The target is a putative pre-16S rRNA nuclease from Chloroflexota, or possibly one domain of it. Its binding site runs from a helical face bearing leucines and alanines, across an exposed loop and strands, to another helix with aromatic and charged side chains.

Target sequence: MKRIMAVDVGEKRIGIALSDPGRTLASPRGVVEAEDEGKAVEKLVEFISHWDVDTLVVGFPLTLRGEEGEQAKEVERFIACLEKALKEAALKVKLVRWDERFSTAEADVLLKEAGYNGYARRSRIDAAAAAVILQSYLDSQNQGG

The starting binder, a 63-residue miniprotein with three helices: SVKDEIEWQKKFHKALFKRIIKELARRGDDKEVEELERAYEELQSDFDEDSVRFLLNDDEDEQ

Predicted complex (target, then binder):
Amino acid sequence: MKRIMAVDVGEKRIGIALSDPGRTLASPRGVVEAEDEGKAVEKLVEFISHWDVDTLVVGFPLTLRGEEGEQAKEVERFIACLEKALKEAALKVKLVRWDERFSTAEADVLLKEAGYNGYARRSRIDAAAAAVILQSYLDSQNQGG
Amino acid sequence: SVKDEIEWQKKFHKALFKRIIKELARRGDDKEVEELERAYEELQSDFDEDSVRFLLNDDEDEQ
């Protein structure tokens, strides 16, 4: 069964999460560096191909008043770059923009519950937030079933 | 390290699983509990050093 992947696009790092084949439970998978966009996109496309992903959920900053225009614009530019690369790789992936409300706060709580504080927590927050975003999407898709 | 990365991913994944299973059990959704347990076991087999190493190599540009 094809999987669903989520990304949390940050200024410095992009957090990555992946679902199980049954699309029920998310897990964090790592981060890629965001500064070299071409390289980041290349690694994401390779990850998408390797795990047979058919849906990419992109965390989207819908609620922050002072940063909505600029952050949203940066995320949209990243999506456009990624869509182009996926098309060139002949990969059919549905892109979904998903509300990231409370994802960082919830990820922070879960990291602390898992025993991670300080810098250990900060280095993992992006992937953890991606997993929370993905889980929220999965829950929305599975409530009918 | 690769092993540290896998360990934190598994610990976080377990914390997330426990939160969701607790909510499903509260609702009495037995089929969804079974599906979640299956998903948890499936994701355990997905952790491998090569996949983690692939992503980590780009992080080594940091000091």

All structures here are computed rather than measured, as is every verdict on whether binding rises, falls or holds. Each variant is compared with the parent sequence, the best design up to that point, and replacements always refer to the binder.

## Positions 58 and 59

Q: Binder Asp58 lies against target Lys39 and forms a salt bridge with Lys43, while Asp59 grazes target Glu33. What do D58E and D59N do together?

A: Predicted binding hardly changes, so the parent sequence stays. Glu58 touches Lys43 without the salt bridge, and Asn59 only brushes Val31 and Glu33. That ion pair appears dispensable.

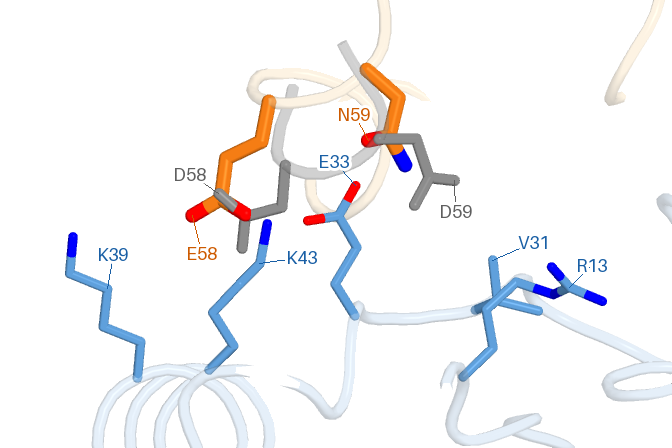
D58E and D59N near target Glu33, Lys39 and Lys43, with old side chains gray, new ones orange and target residues blue. Dashes in these pictures mark polar contacts in a single prediction; some don't hold up in repeat predictions, and the text doesn't count them.

## Positions 12 and 38

Q: Binder Phe12, in helix 1, nestles among target Pro28, Leu110, Leu111 and Ala128; Arg38, in helix 2, has no lasting target contact. How does F12Y with R38W fare?

A: This variant is expected to be a much weaker binder and is dropped. The model cannot place it reliably, so no new contacts can be described. A hydroxyl in a nonpolar pocket is a plausible cause, but this pair alone cannot assign blame.

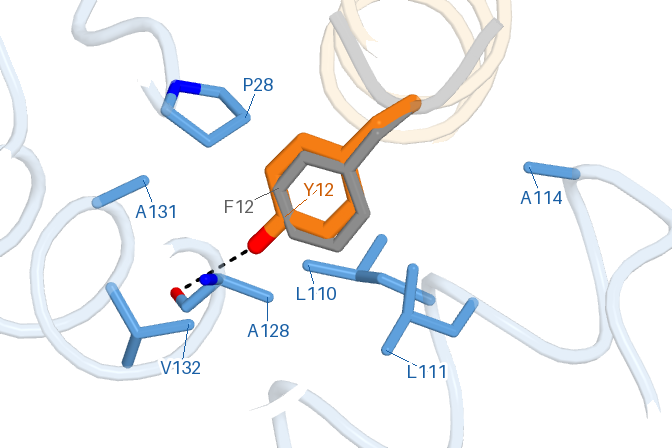
F12Y among target Pro28, Leu110, Leu111 and Ala128.

## Position 54

Q: In helix 3, binder Phe54 rests on target Lys43 and Glu46. What follows from F54R?

A: Affinity is expected to stay about level, and Phe54 is retained. Arg54 forms a salt bridge with target Glu46, which may make up for the lost ring packing.

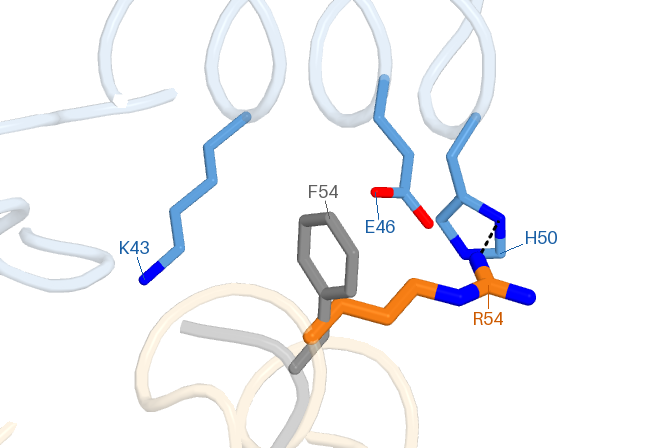
F54R beside target Lys43, Glu46 and His50.

## Position 62

Q: Binder Glu62, in the tail, makes no regular contact with the target. Does E62D matter?

A: It is computed to be neutral and is not adopted. Asp62 also stays clear of the target. Elsewhere, binder Arg19 gains a salt bridge to target Glu113, a shift with no evident link to this distant replacement.

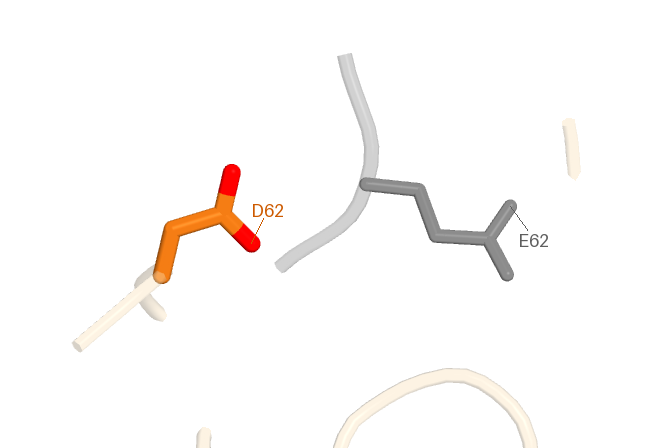
E62D, with the old binder laid onto the new pose and no target residue close enough to draw.

## Position 12

Q: What happens with F12Y alone, in the pocket of target Pro28, Leu110, Leu111 and Ala128?

A: The result is a large predicted loss, so Phe12 stays. Again no trustworthy pose emerges, and this time R38W cannot be responsible. Tyrosine adds only a hydroxyl, which probably either crowds the pocket or is stripped of water without finding a hydrogen-bond partner.

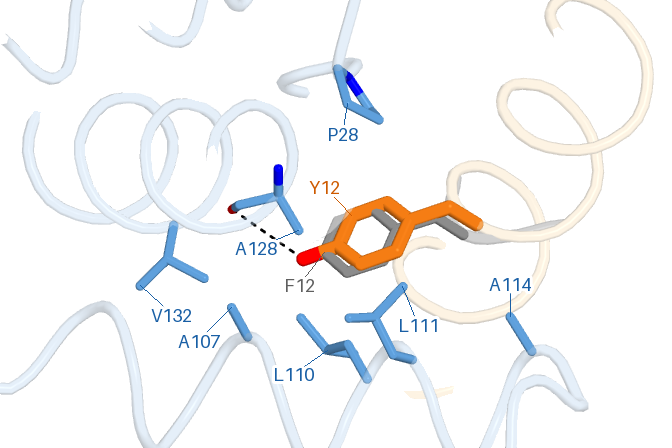
F12Y with target Pro28, Ala107, Leu110, Leu111, Ala128 and Val132.

## Position 55

Q: Binder Leu55, in helix 3, contacts target Ile16 and Phe47. What is the effect of L55I?

A: The complex is predicted to be about as stable, and the parent sequence stands. Ile55 keeps target Phe47 and exchanges Ile16 for Lys43, with which it makes a backbone hydrogen bond. Either branched, nonpolar shape seems to serve.

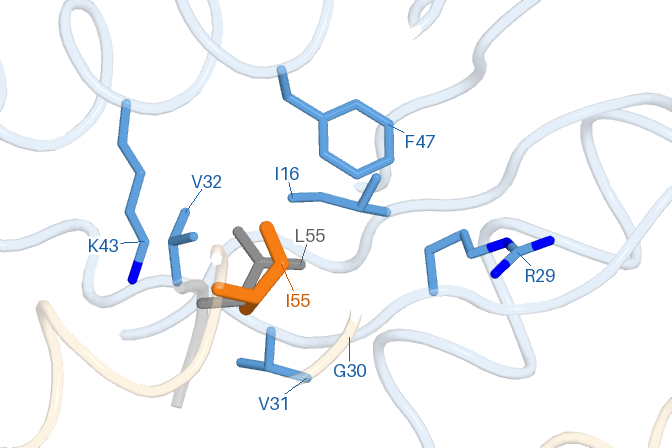
L55I near target Ile16, Lys43 and Phe47.

## Position 38

Q: Binder Arg38 has no persistent partner on the target. What comes of R38S?

A: There is no appreciable predicted gain or loss, and Arg38 remains. Ser38 has no partner either, suggesting that this position contributes little to the interface.

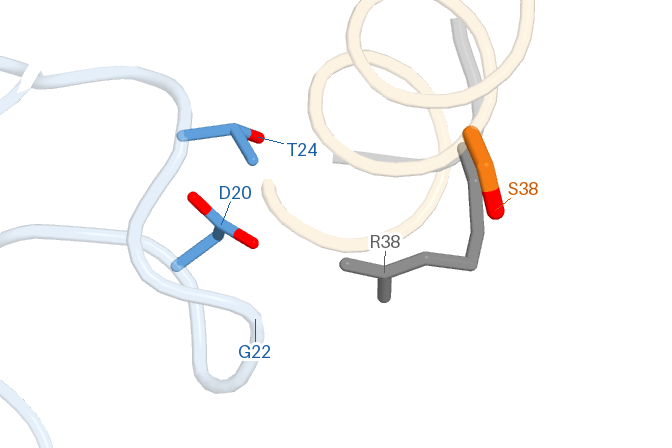
R38S near target Asp20, Gly22 and Thr24.

## Position 39

Q: Binder Ala39, in helix 2, sits against target Asp20 and Thr24. How does A39S compare?

A: It is expected to bind about equally well and is not carried forward. Ser39 hydrogen-bonds to Asp20 and Thr24, but these bonds may only repay the cost of displacing water from the polar groups.

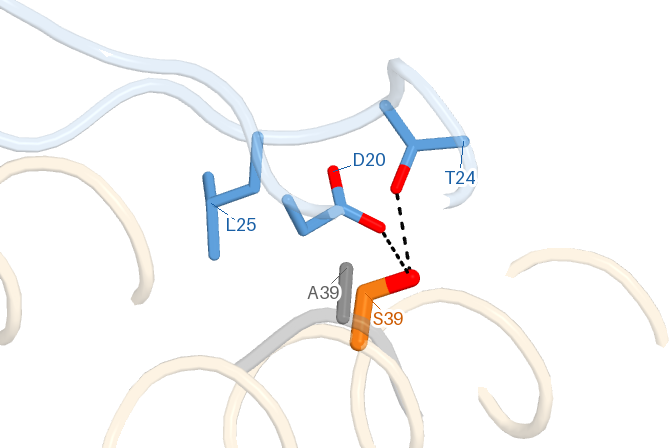
A39S beside target Asp20, Thr24 and Leu25.

## Positions 55 and 58

Q: Binder Leu55 touches target Ile16 and Phe47, and Asp58 pairs with target Lys43. What if L55I is combined with D58L?

A: Computed affinity is essentially unchanged, leaving the parent sequence in place. Ile55 meets target Arg29, Phe47 and Trp51. Leu58 lies on target Glu46 and Phe47, with a backbone hydrogen bond to Lys43. New packing may offset the missing salt bridge, and this end of the binder seems able to settle in several ways.

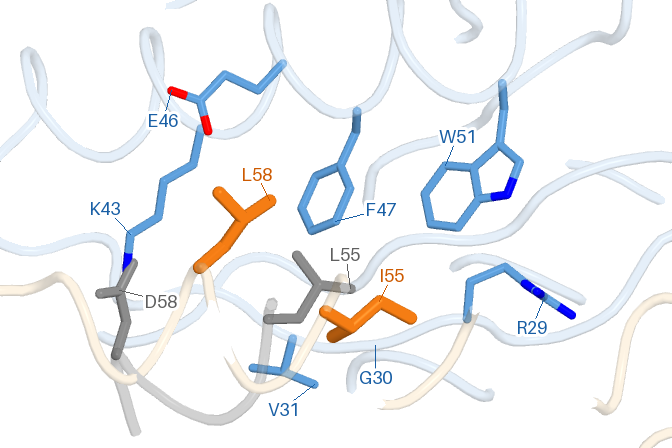
L55I and D58L among target Arg29, Lys43, Glu46, Phe47 and Trp51.

## Positions 42 and 43

Q: In helix 2, binder Glu42 leans on target Pro21, and Leu43 on Asp20 and Leu25. What do E42S and L43I bring?

A: The pair is computed to be neutral, and neither is kept. Ser42 makes only glancing contact with Asp20 and Pro21, while Ile43 keeps the leucine's partners. Preserving nonpolar bulk against Leu25 probably explains the tolerance.

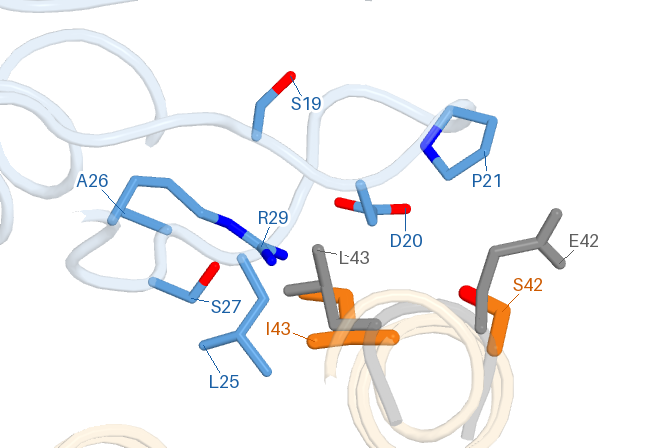
L43I and E42S near target Asp20, Pro21 and Leu25.

## Position 46

Q: Binder Asp46, in helix 2, forms salt bridges with target Arg3 and Arg29, makes a backbone hydrogen bond to Arg29 and touches Trp51. What does D46E do?

A: It is expected to enhance affinity greatly, and the variant becomes the parent sequence. Binder Glu46 keeps the salt bridges and the Trp51 contact, though not the backbone bond. Binder Leu43 and Phe47 now reach target Ser27, and Leu55 reaches Gly30. The extra methylene may let the carboxylate meet the arginines at a more comfortable helix spacing. Some of those added contacts also appear in neutral variants, so they alone do not explain the gain.

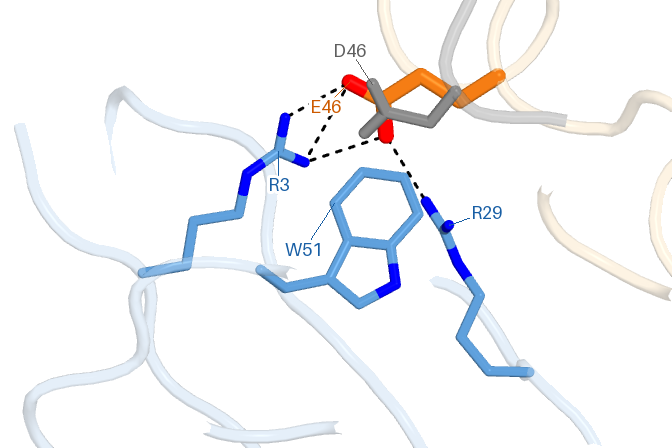
D46E with target Arg3, Arg29 and Trp51.

## Positions 9 and 29

Q: Binder Gln9, in helix 1, lies on target Pro28 and Arg29 and hydrogen-bonds to the Arg29 backbone. Binder Asp29, in a loop, has no stable target contact. How do Q9L and D29K fare?

A: Together they are predicted to stabilize the complex, and both join D46E in the parent sequence. Leu9 keeps the packing without the hydrogen bond, Lys29 just brushes target Gly145, and binder His13 gains contact with Pro28. Leucine plausibly suits the proline ring and the arginine's hydrocarbon stem, but the charge reversal could also contribute, and neither replacement is tested alone.

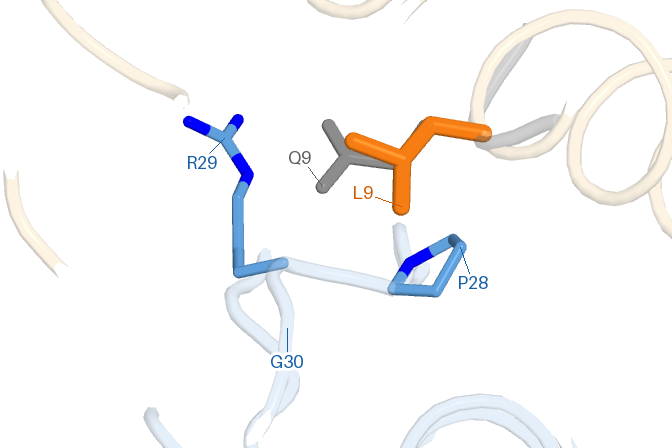
Q9L against target Pro28, Arg29 and Gly30.

## Position 19

Q: In the parent sequence, binder Arg19 of helix 1 bridges to target Glu106 and Glu113 and touches Leu110. What about R19K?

A: Expected binding is much the same, so arginine stays. Lys19 retains only the Glu106 salt bridge, hinting that a positive charge near this acidic patch suffices without arginine's wider reach.

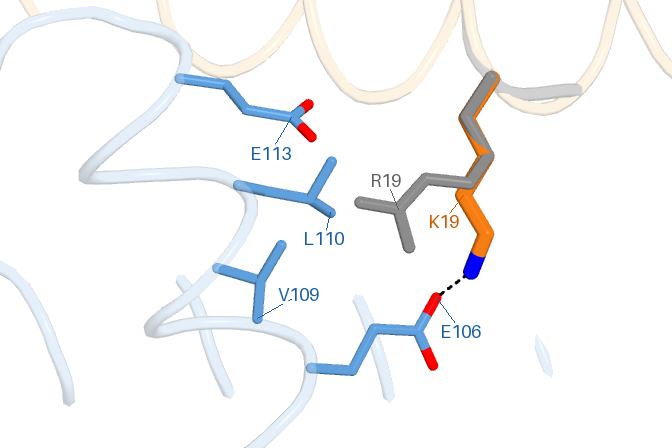
R19K near target Glu106, Leu110 and Glu113.

## Position 14

Q: Binder Lys14, in helix 1, does not consistently touch the target. Does K14R make a difference?

A: Little difference is predicted, and it is set aside. Arg14 likewise finds no partner, as fits a like-for-like exchange away from the interface.

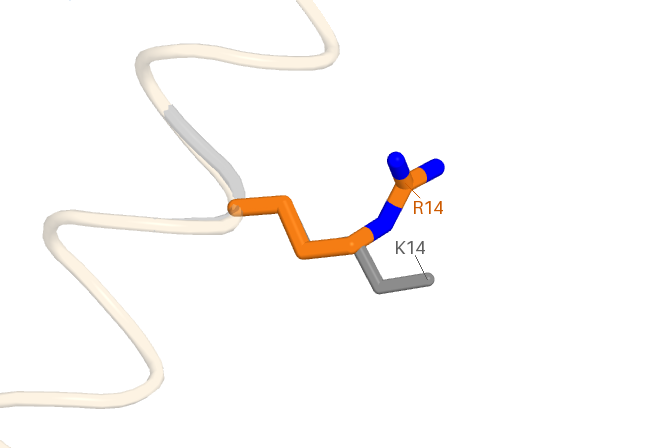
K14R, with no target residue close enough to draw.

## Position 43

Q: Binder Leu43 now rests on target Asp20, Leu25 and Ser27. What results from L43N?

A: It is computed to be strongly unfavorable and is discarded. Asn43 hydrogen-bonds to target Ser27 and Arg29, but the leucine's packing disappears, and binder Ala39 and Glu42 lose touch with target Leu25 and Pro21, respectively. Given that isoleucine is tolerated in an earlier variant, the position seems to need nonpolar bulk that these hydrogen bonds cannot replace.

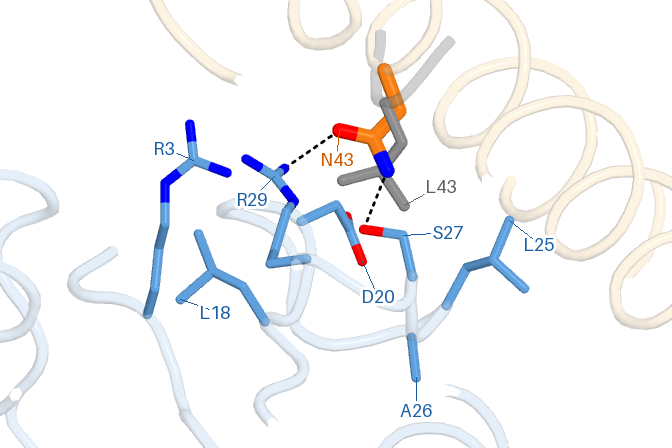
L43N among target Asp20, Leu25, Ser27 and Arg29.

## Positions 11 and 56

Q: Binder Lys11, in helix 1, lies along target Tyr116, and Leu56, just past helix 3, makes a backbone hydrogen bond to target Lys43. What do K11R and L56P change?

A: Predicted affinity holds roughly steady, and the parent sequence is retained. Arg11 still meets Tyr116. Pro56, which has no backbone NH, loses the hydrogen bond but contacts Val32 and Lys43, perhaps an even trade.

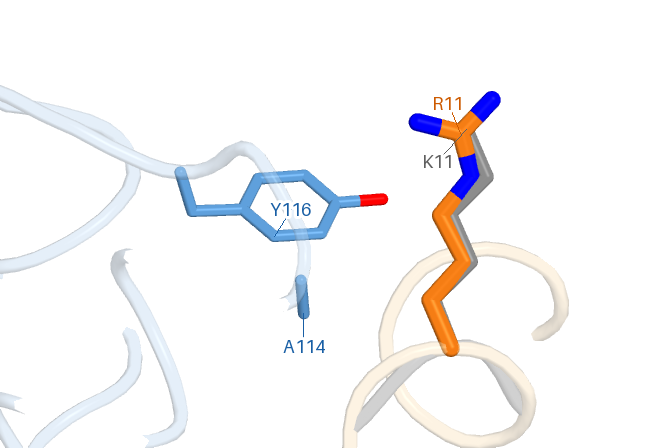
K11R beside target Ala114 and Tyr116.

## The resulting design

The best design overall carries Q9L, D29K and D46E. It has a confidently modelled interface and is expected to be a much stronger binder than the starting design.

Its sequence: SVKDEIEWLKKFHKALFKRIIKELARRGKDKEVEELERAYEELQSEFDEDSVRFLLNDDEDEQ

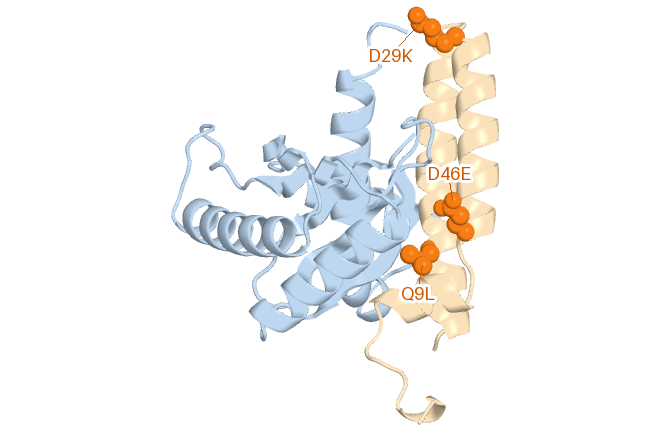
The whole final complex, with the target pale blue, the binder pale orange and side chains that differ from the start as orange spheres.

## What this target wants

The predictions favor nonpolar side chains at binder positions 12 and 43: phenylalanine in the pocket of target Pro28, Leu110, Leu111 and Ala128, and leucine or probably isoleucine against target Leu25. At binder position 46 they strongly prefer glutamate to aspartate for pairing with target Arg3 and Arg29. Leu9 over target Pro28 is favored in combination with binder Lys29, and either arginine or lysine serves at position 19, facing target Glu106.

Binder Trp8, His13, Leu16, Leu36 and Tyr40 also line the modelled interface, but are never varied. Positions 14, 38 and 62, and the stretch from 54 to 59, tolerate the replacements tried there without a clear predicted benefit, F12Y having obscured the effect of R38W.

The predictions argue against adding polar groups at the nonpolar anchors, as in F12Y and L43N. Nor is a new hydrogen bond or salt bridge enough by itself: Ser39 and Arg54 make them with no expected gain in affinity.